# Substitutions in an antibody Fv against toxin YafO

The target is toxin YafO, from a type II toxin-antitoxin system of Pseudomonadaceae: MPSVKVSDLFKEVSDWYAFYTVFHDYKLFGDLPDFFGRDEPLDLADMRHIHLARTAKIQARWSREKRQFNRTTPIGEPENDYWLIYAYDDVAEEYLLLTITGPDAHNRKEWGSYLRTILAEIVEPWILGRWTYPDID

The starting Fv, with heavy chain (HC) and light chain (LC) each numbered sequentially: VH: QVQLQQSGAELVKPGASVKLSCKASGYTNNNYWIYWVKQRPGQGLEWIGEINPRNGDTNFNEKFKSKATLTVDKSSSTAYMQLSSLTSEDSAVYYCTRSGNMDYWGQGTLVTVSA VL: DIQMTQSPASLSVSVGETVTITCRASENIGINFAWYQQKQGKSPQLLVYAVSKLADGVPSRFSGSGSGTQYSLKINSLQSEDFGSYYCQHDDNDTSTFGGGTKLEIK

Predicted starting complex, target first:
């Protein structure tokens, strides 16, 4: 049965516990929140991202999108472009919440080196078992 | 665990109406559209329409627009479909299902229209 | 008003064979396309969404493909539990349409 863990970095996100609770229910019970959109791998090893509807404009746009895969955040609207970043260890069956990127989450010049640092300093050691995270109550 | 529990079988007379229910349990948010699907015996699936339980917005197959009325009760997490002016062509199993990437279907409600 | 023409209507095959079911849309529907499986006496279940994405728990012997107006479901190395009916679906923000179905029977 998969588990959901929270990195020390994610605990710096405003309202991280609310995001944890919603992500947990989504992954374990299929309870899709209205502000979660397309959920896909990042082209960065075991890292993945979920598009986030953080503004009323995107929330309204997605209210008519019936399929999660079609719920995307826009490249040309930086203020509406946020992603939830997480990783999945398929061997341990464990999710790890990492951060939220944005505004302009699609901008690889702005966010790419940050995400590669998270991969090298957090995700890779965690995959290798060099550290573990406690269960969240 | 997510469940869509549908109301029991209905035996009704031509010209009557029936109201079918679909109760969601195992989750509490209203973020999934509820679809209604018809399947006559030995036949394929027909989309009737759908409702957004958050705001009550609906879309319908034009074939069913005058036949079906969709409503929701947020407090009980229950969606309803009323079928009016029933004929023998309305005899079918009716399914409700939840949209999104994770797909859950109700068990179906058999409606039999018989004189 | 999109029509979905699914073929064949039925197919008699043996375990271990490879099966392809096709669906043609009356107009370009892009990625707004899914496949469902219905076993005898059971509710339908999602197999494939967004043309080629497998639903959770669906074996890798299933694959979806297509674009524009032509779409296919392929089942490699058919298993006994794969017999039943298959339906394609167009589903966008305003309407949804199922294909006529394909009954997959044991030979």
């Amino acid at each position: 049965m998969p588990s959901v863990k929270v990195s020390d970095l994610f605990k710096e996100v405003s309202d991280w516990y609310a995001f944890y609770t919603v992500f947990h229910d989504y992954k374990l019970f299929g309870d899709l929140p209205d502000f979660f959109g397309r959920d896909e791998p990042l082209d960065l090893a075991d890292m993945r991202h979920i598009h986030l509807a953080r503004t009323a404009k995107i929330q309204a746009r997605w209210s008519r999108e019936k399929r999660q895969f079609n719920r995307t955040t826009p490249i040309g609207e930086p203020e509406n472009d946020y992603w939830l970043i997480y990783a999945y260890d398929d061997v341990a069956e464990e999710y790890l919440l990492l951060t939220i990127t944005g505004p302009d989450a699609h901008n690889r010049k702005e966010w790419g080196s940050y995400l590669r640092t998270i991969l090298a300093e957090i995700v890779e050691p965690w995959i290798l078992g060099r550290w573990t995270y406690p269960d969240i109550d | 665990q997510v469940q869509l529990q549908q109301s029991g079988a209905e035996l009704v007379k031509p010209g009557a109406s029936v109201k079918l229910s679909c109760k969601a349990s195992g989750y509490t948010n209203n973020n999934y559209w509820i679809y209604w699907v018809k399947q006559r015996p030995g036949q394929g699936l027909e989309w009737i329409g759908e409702i957004n339980p958050r705001n009550g917005d609906t879309n319908f197959n034009e074939k069913f627009k005058s036949k079906a009325t969709l409503t929701v009760d947020k407090s009980s997490s229950t969606a309803y479909m009323q079928l009016s002016s029933l004929t023998s062509e309305d005899s079918a199993v009716y399914y409700c299902t939840r949209s999104g990437n994770m797909d859950y279907w109700g068990q179906g409600t058999l409606v039999t229209v018989s004189a | 008003d999109i029509q979905m023409t699914q073929s064949p209507a039925s197919l008699s095959v043996s375990v271990g064979e490879t099966v392809t079911i096709t669906c043609r849309a009356s107009e370009n529907i892009g990625i707004n396309f899914a496949w469902y499986q219905q076993k005898q006496g059971k509710s339908p279940q999602l197999l494939v969404y967004a043309v080629s994405k497998l639903a959770d728990g669906v074996p890798s012997r299933f694959s979806g493909s297509g674009s524009g107006t032509q779409y296919s479901l392929k089942i490699n190395s058919l298993q006994s539990e794969d017999f039943g009916s298959y339906y394609c679906q167009h589903d966008d923000n305003d309407t949804s349409t199922f294909g006529g179905g394909t009954k997959l029977e044991i030979k």

All structures here are computer models, and the effects on binding are predicted from them rather than measured.

1. With the starting Fv as the current lead, the first step makes HC E50Q and LC I31Y. HC E50 lies against target K66 and forms a salt bridge with it, while LC I31 rests on target F69. The pair is expected to reduce affinity and is dropped. No reliable pose emerges, but glutamine lacks the charge for a salt bridge, and tyrosine may be too bulky beside target F69.

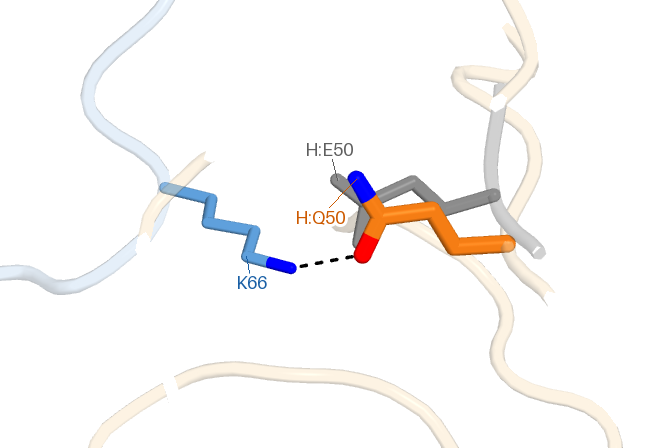
HC E50Q beside target K66, with the old side chain in gray, the new one in orange and the target in blue. Here and below, any dashes link polar atoms that lie close in one sampled model; only those that persist from model to model count as bonds in the text.

2. This step pairs HC Y32N with LC N93Y. HC Y32 hydrogen-bonds to the backbone of target G30 and L32, and LC N93 makes hydrogen bonds along target R64, E65 and K66. The variant ranks worse and is set aside. Its contacts are uncertain, though a large ring may fit poorly where the compact LC asparagine meets the target loop.

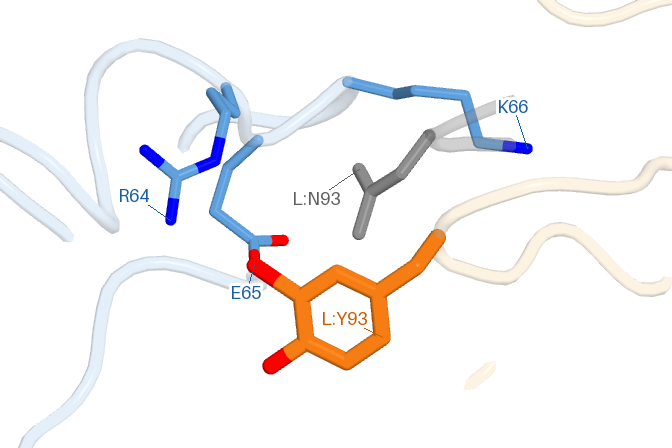
LC N93Y with target R64, E65 and K66.

3. Next come HC N31M and LC N32H. HC N31 hydrogen-bonds to the backbone of target L32 and touches target D34, while LC N32 bonds to target N70. The design comes out behind in the prediction, so the current lead stays. The model cannot place it confidently. Both replacements are larger than asparagine, which makes crowding a possible cause.

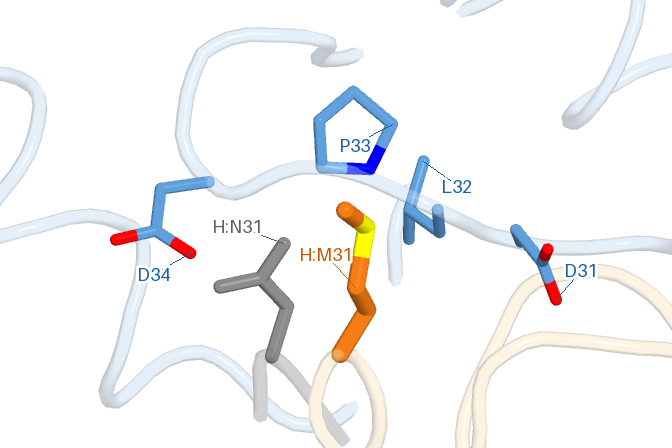
HC N31M near target D31, L32, P33 and D34.

4. HC Y35H accompanies LC N93G. HC Y35 only grazes target K66, whereas LC N93 bonds along target R64 to K66. The substitutions are expected to hurt and are not kept. The new arrangement is unresolved, but glycine has no side chain to bond with target E65 and may loosen its own loop.

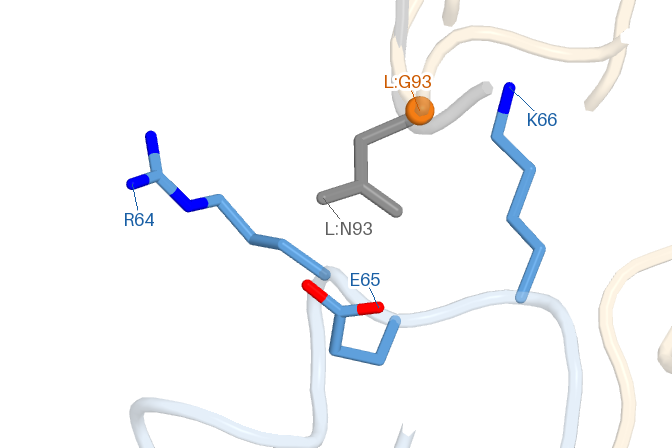
LC N93G, overlaid on the earlier design's pose, with target R64, E65 and K66.

5. The substitutions here are HC N29I, HC N31I and HC M102Y. The asparagines hydrogen-bond to target D31 and the target L32 backbone respectively, and HC M102 has no lasting contact. This variant ranks worse and is discarded. There is no dependable pose to inspect, but branched, nonpolar isoleucines may be a poor match for the acidic loop holding target D31 and D34.

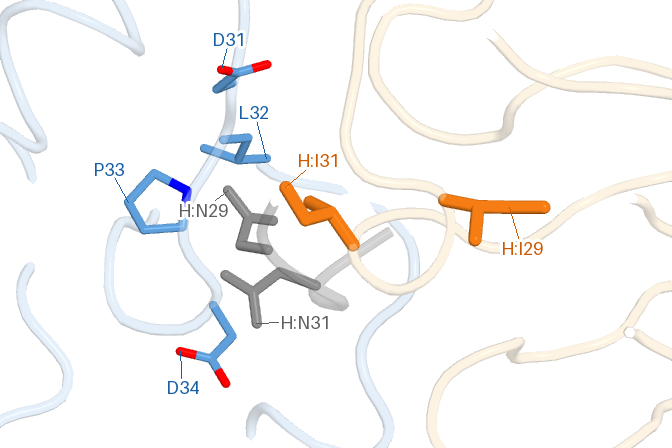
HC N31I and HC N29I alongside target D31, L32, P33 and D34.

6. HC Y27R is combined with HC N31G. HC Y27 rests against target D31, and HC N31 contacts target L32 and D34. The pair is expected to enhance affinity, and the variant becomes the current lead. HC R27 forms a salt bridge with target D25 and lies against target F29, while HC G31 just brushes target L32. The new charge pair may help, or glycine may give the loop room that methionine and isoleucine do not. This step cannot separate the two.

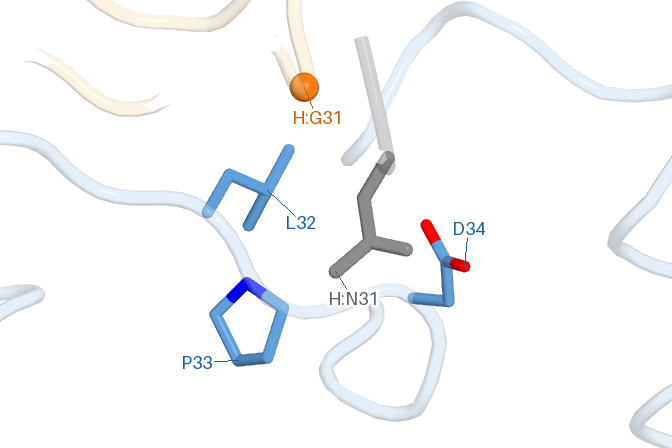
HC N31G with target L32, P33 and D34.

7. This step makes HC R27L, HC R98Y and LC N32T. HC R27 engages target D25 and F29, HC R98 lightly touches target G30, and LC N32 bonds to target N70. The result ranks far worse, leaving the current lead in place. Its binding mode is unclear. Leucine cannot keep the salt bridge, and removing two arginines may weaken attraction to this acidic part of YafO.

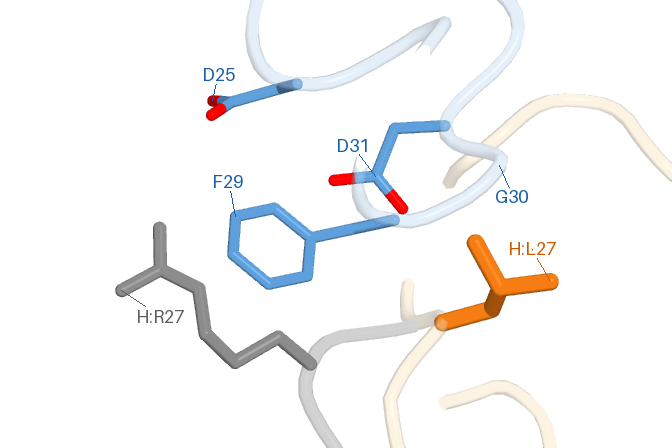
HC R27L, overlaid on the earlier design's pose, with target D25, F29, G30 and D31.

8. HC R27Y restores the starting tyrosine, alongside HC N55D and HC N101A. HC R27 contacts target D25 and F29, HC N101 rests on target Q68, and HC N55 has no regular partner. The combination is expected to hurt and is dropped. Lost contacts with target D25 or Q68 could contribute, as could the added negative charge, but the model is too uncertain to say.

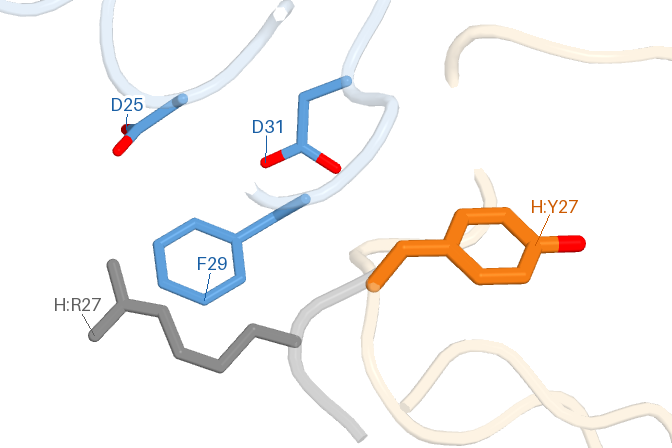
HC R27Y, placed on the earlier design's pose, with target D25, F29 and D31.

9. HC S99I is paired with LC D92R. HC S99 has no consistent contact, and LC D92 makes a backbone hydrogen bond to target K66. The variant comes out far ahead in the prediction and becomes the current lead. HC I99 now presses against target K66 and R67, while LC R92 holds no stable contact. The pose shifts: HC D103 forms a salt bridge with target R67, HC R54 bonds to the target L32 backbone, and LC N32 switches from target N70 to E65. LC I31 leaves target F69, and LC N93 loses its bond to target R64. Isoleucine plausibly suits the long hydrocarbon stems of lysine and arginine, though either substitution could drive the shift.

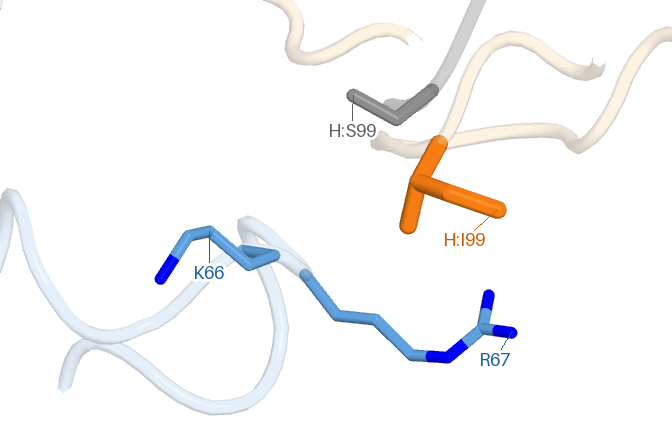
HC S99I with target K66 and R67.

10. Next are HC D103R and LC Y49D. HC D103 pairs with the charge of target R67, and the framework residue LC Y49 lies against target R67 and F69. The substitutions are expected to reduce affinity sharply, and neither is kept. No trustworthy pose results. Arginine likely repels target R67, while aspartate removes a broad aromatic surface.

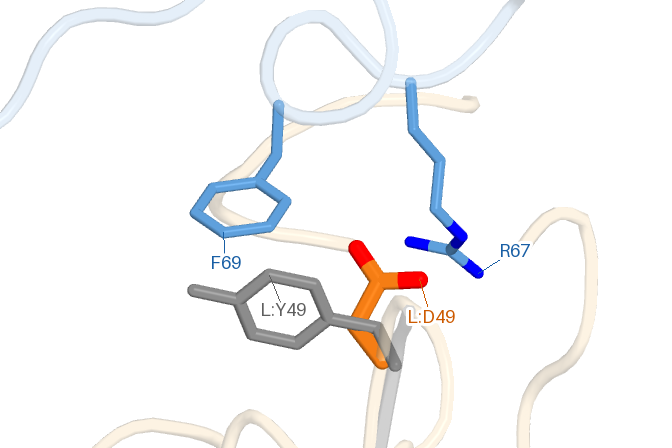
LC Y49D, overlaid on the earlier design's pose, with target R67 and F69.

11. This step combines HC R27V, HC W33L and LC N32L. HC R27 now bonds to the target L28 backbone and touches target F29, HC W33 flanks target K66, and LC N32 bonds to target E65. The design ranks far worse and is set aside. Its geometry is uncertain, but aliphatic side chains cannot make those hydrogen bonds, and leucine probably covers less of the lysine than tryptophan does.

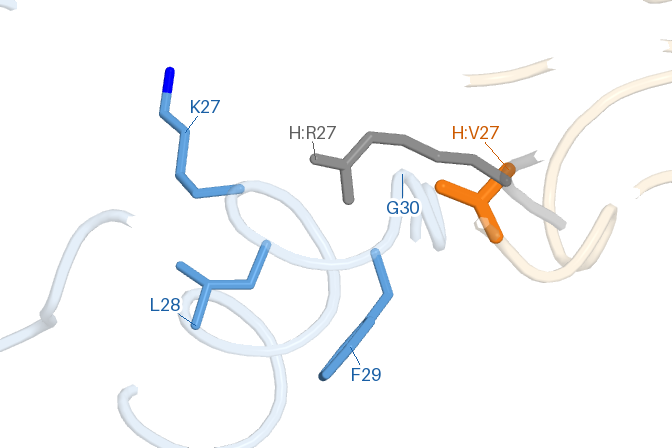
HC R27V near target K27, L28, F29 and G30.

12. HC R54L comes with LC D91S. HC R54 bonds to the target L32 backbone, while LC D91 only skims target K66 and R67. The variant falls far behind in the prediction, and the current lead stands. Neither new residue keeps a steady contact. HC R27 gains a salt bridge with target D31, but three links disappear: HC Y32 to target G30, LC N32 to target E65, and LC K53 to target E40. The replaced residues may therefore help seat the wider interface.

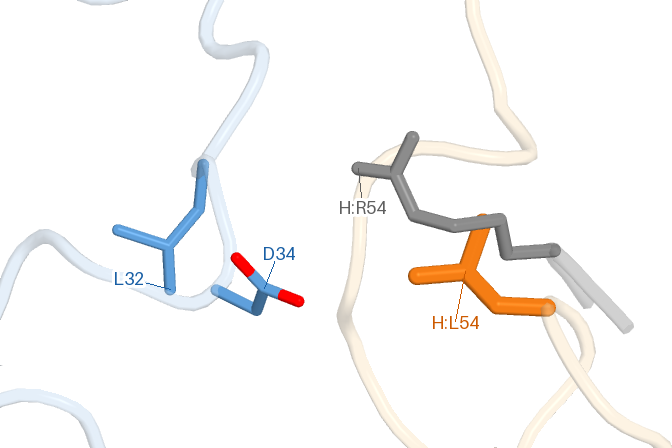
HC R54L with target L32 and D34.

13. HC R27Y is tried with HC N29L and HC M102R. HC R27 contacts target L28 and F29, and the other two positions have no stable partner. This design ranks better and becomes the current lead. HC Y27 only brushes target F29 and G30, and HC L29 and HC R102 make no lasting contact. HC T28 gains a hydrogen bond to the target F29 backbone, while HC N30 loses its hold on target D31 and L32, and HC Y32 its bond to target G30. These contacts do not readily explain the gain. The same reversion appears in step 8, so accompanying substitutions or the pose probably matter.

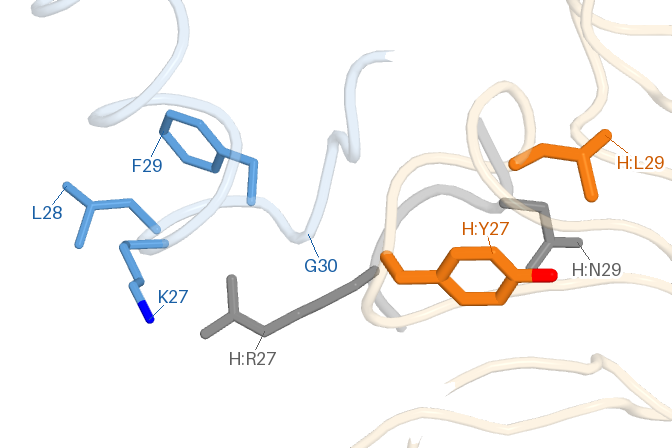
HC R27Y and HC N29L with target K27, L28, F29 and G30.

14. HC N52L is paired with LC Y49F. HC N52 has no regular contact, and LC Y49 lies against target R67 and F69. The pair is expected to help, and both join the current lead. LC F49 keeps the same partners, HC L52 finds no steady one, and HC N30 gains a hydrogen bond to target D31. The ring seems to suffice without its hydroxyl, although the benefit cannot be assigned to either substitution.

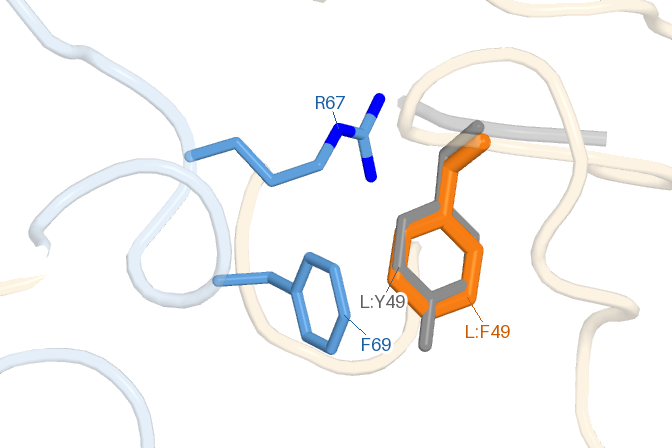
LC Y49F with target R67 and F69.

15. This step makes HC G100N and LC D94S. HC G100 bonds through its backbone to target R67, and LC D94 forms salt bridges with target R64 and K66. The variant is expected to reduce affinity and is dropped. HC N100 keeps the bond and adds one to the target Q68 backbone, and LC D91 settles against target K66, but LC S94 scarcely reaches that lysine. The lost salt bridges probably outweigh the additions.

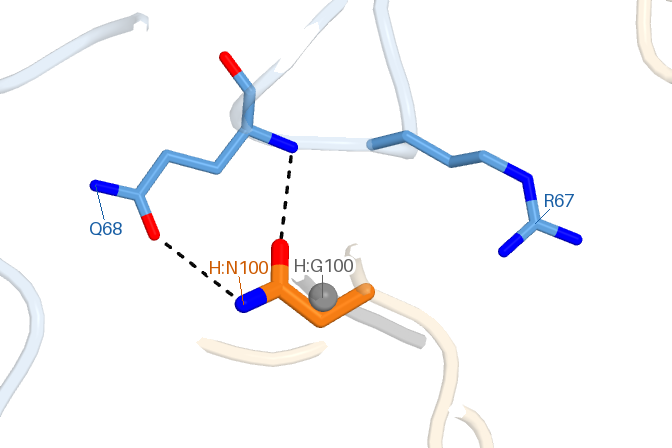
HC G100N with target R67 and Q68.

16. HC G31S is combined with HC Y32N. HC G31 grazes target L32, and HC Y32 rests against it. The design ranks worse, so the current lead is unchanged. HC S31 makes a backbone hydrogen bond to target D31, and HC N32 bonds to the backbone of target G30 and L32. HC Y27 gains contact with target F29 and D31, and HC R54 pairs with target D34, but HC T28 loses its grip on target F29 and D31. The new contacts may not repay that loss and the missing aromatic ring.

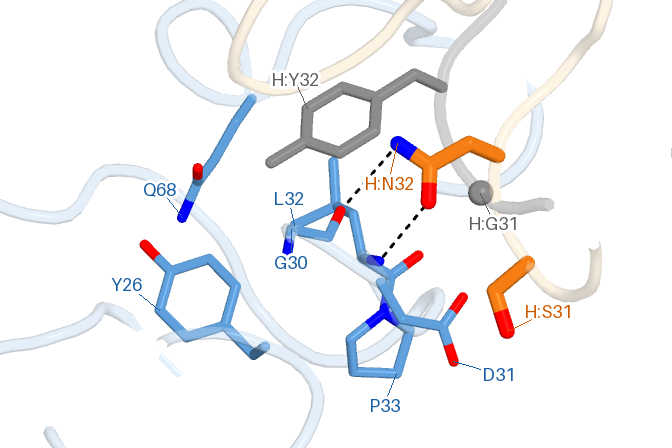
HC Y32N and HC G31S with target Y26, G30, D31, L32, P33 and Q68.

The best design overall comes from step 14 and ranks far better than the start in the prediction. It carries HC N29L, N31G, N52L, S99I and M102R, together with LC Y49F and D92R.

Its sequence is: VH: QVQLQQSGAELVKPGASVKLSCKASGYTLNGYWIYWVKQRPGQGLEWIGEILPRNGDTNFNEKFKSKATLTVDKSSSTAYMQLSSLTSEDSAVYYCTRIGNRDYWGQGTLVTVSA VL: DIQMTQSPASLSVSVGETVTITCRASENIGINFAWYQQKQGKSPQLLVFAVSKLADGVPSRFSGSGSGTQYSLKINSLQSEDFGSYYCQHDRNDTSTFGGGTKLEIK

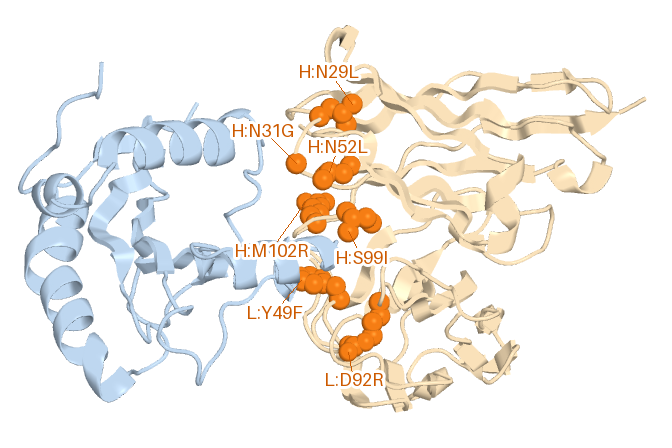
The whole final complex, with YafO in pale blue, the Fv in pale orange and the side chains that differ from the start as orange spheres.

The predictions favor a binder that meets YafO's R64, K66 and R67 with acidic groups for their charges and nonpolar surfaces for their stems. HC E50, HC D103 and LC D94 supply the salt bridges, while HC W33, HC Y35, HC I99 and LC L46 supply the packing. Nearby, the models favor an aromatic ring at LC 49 against target R67 and F69, asparagine at LC 32 for target E65, and lysine at LC 53 for target E40.

Along target F29 to D34, the favored design uses hydrogen bonds from HC T28, HC N30 and HC R54, with glycine at HC 31 and tyrosine at HC 32. The predictions argue against neutralizing or reversing the acidic contacts, shrinking the aromatic residues at HC 32, HC 33 and LC 49, or trading salt bridges for extra hydrogen bonds. Because every step changes several residues, these preferences are inferred from combinations.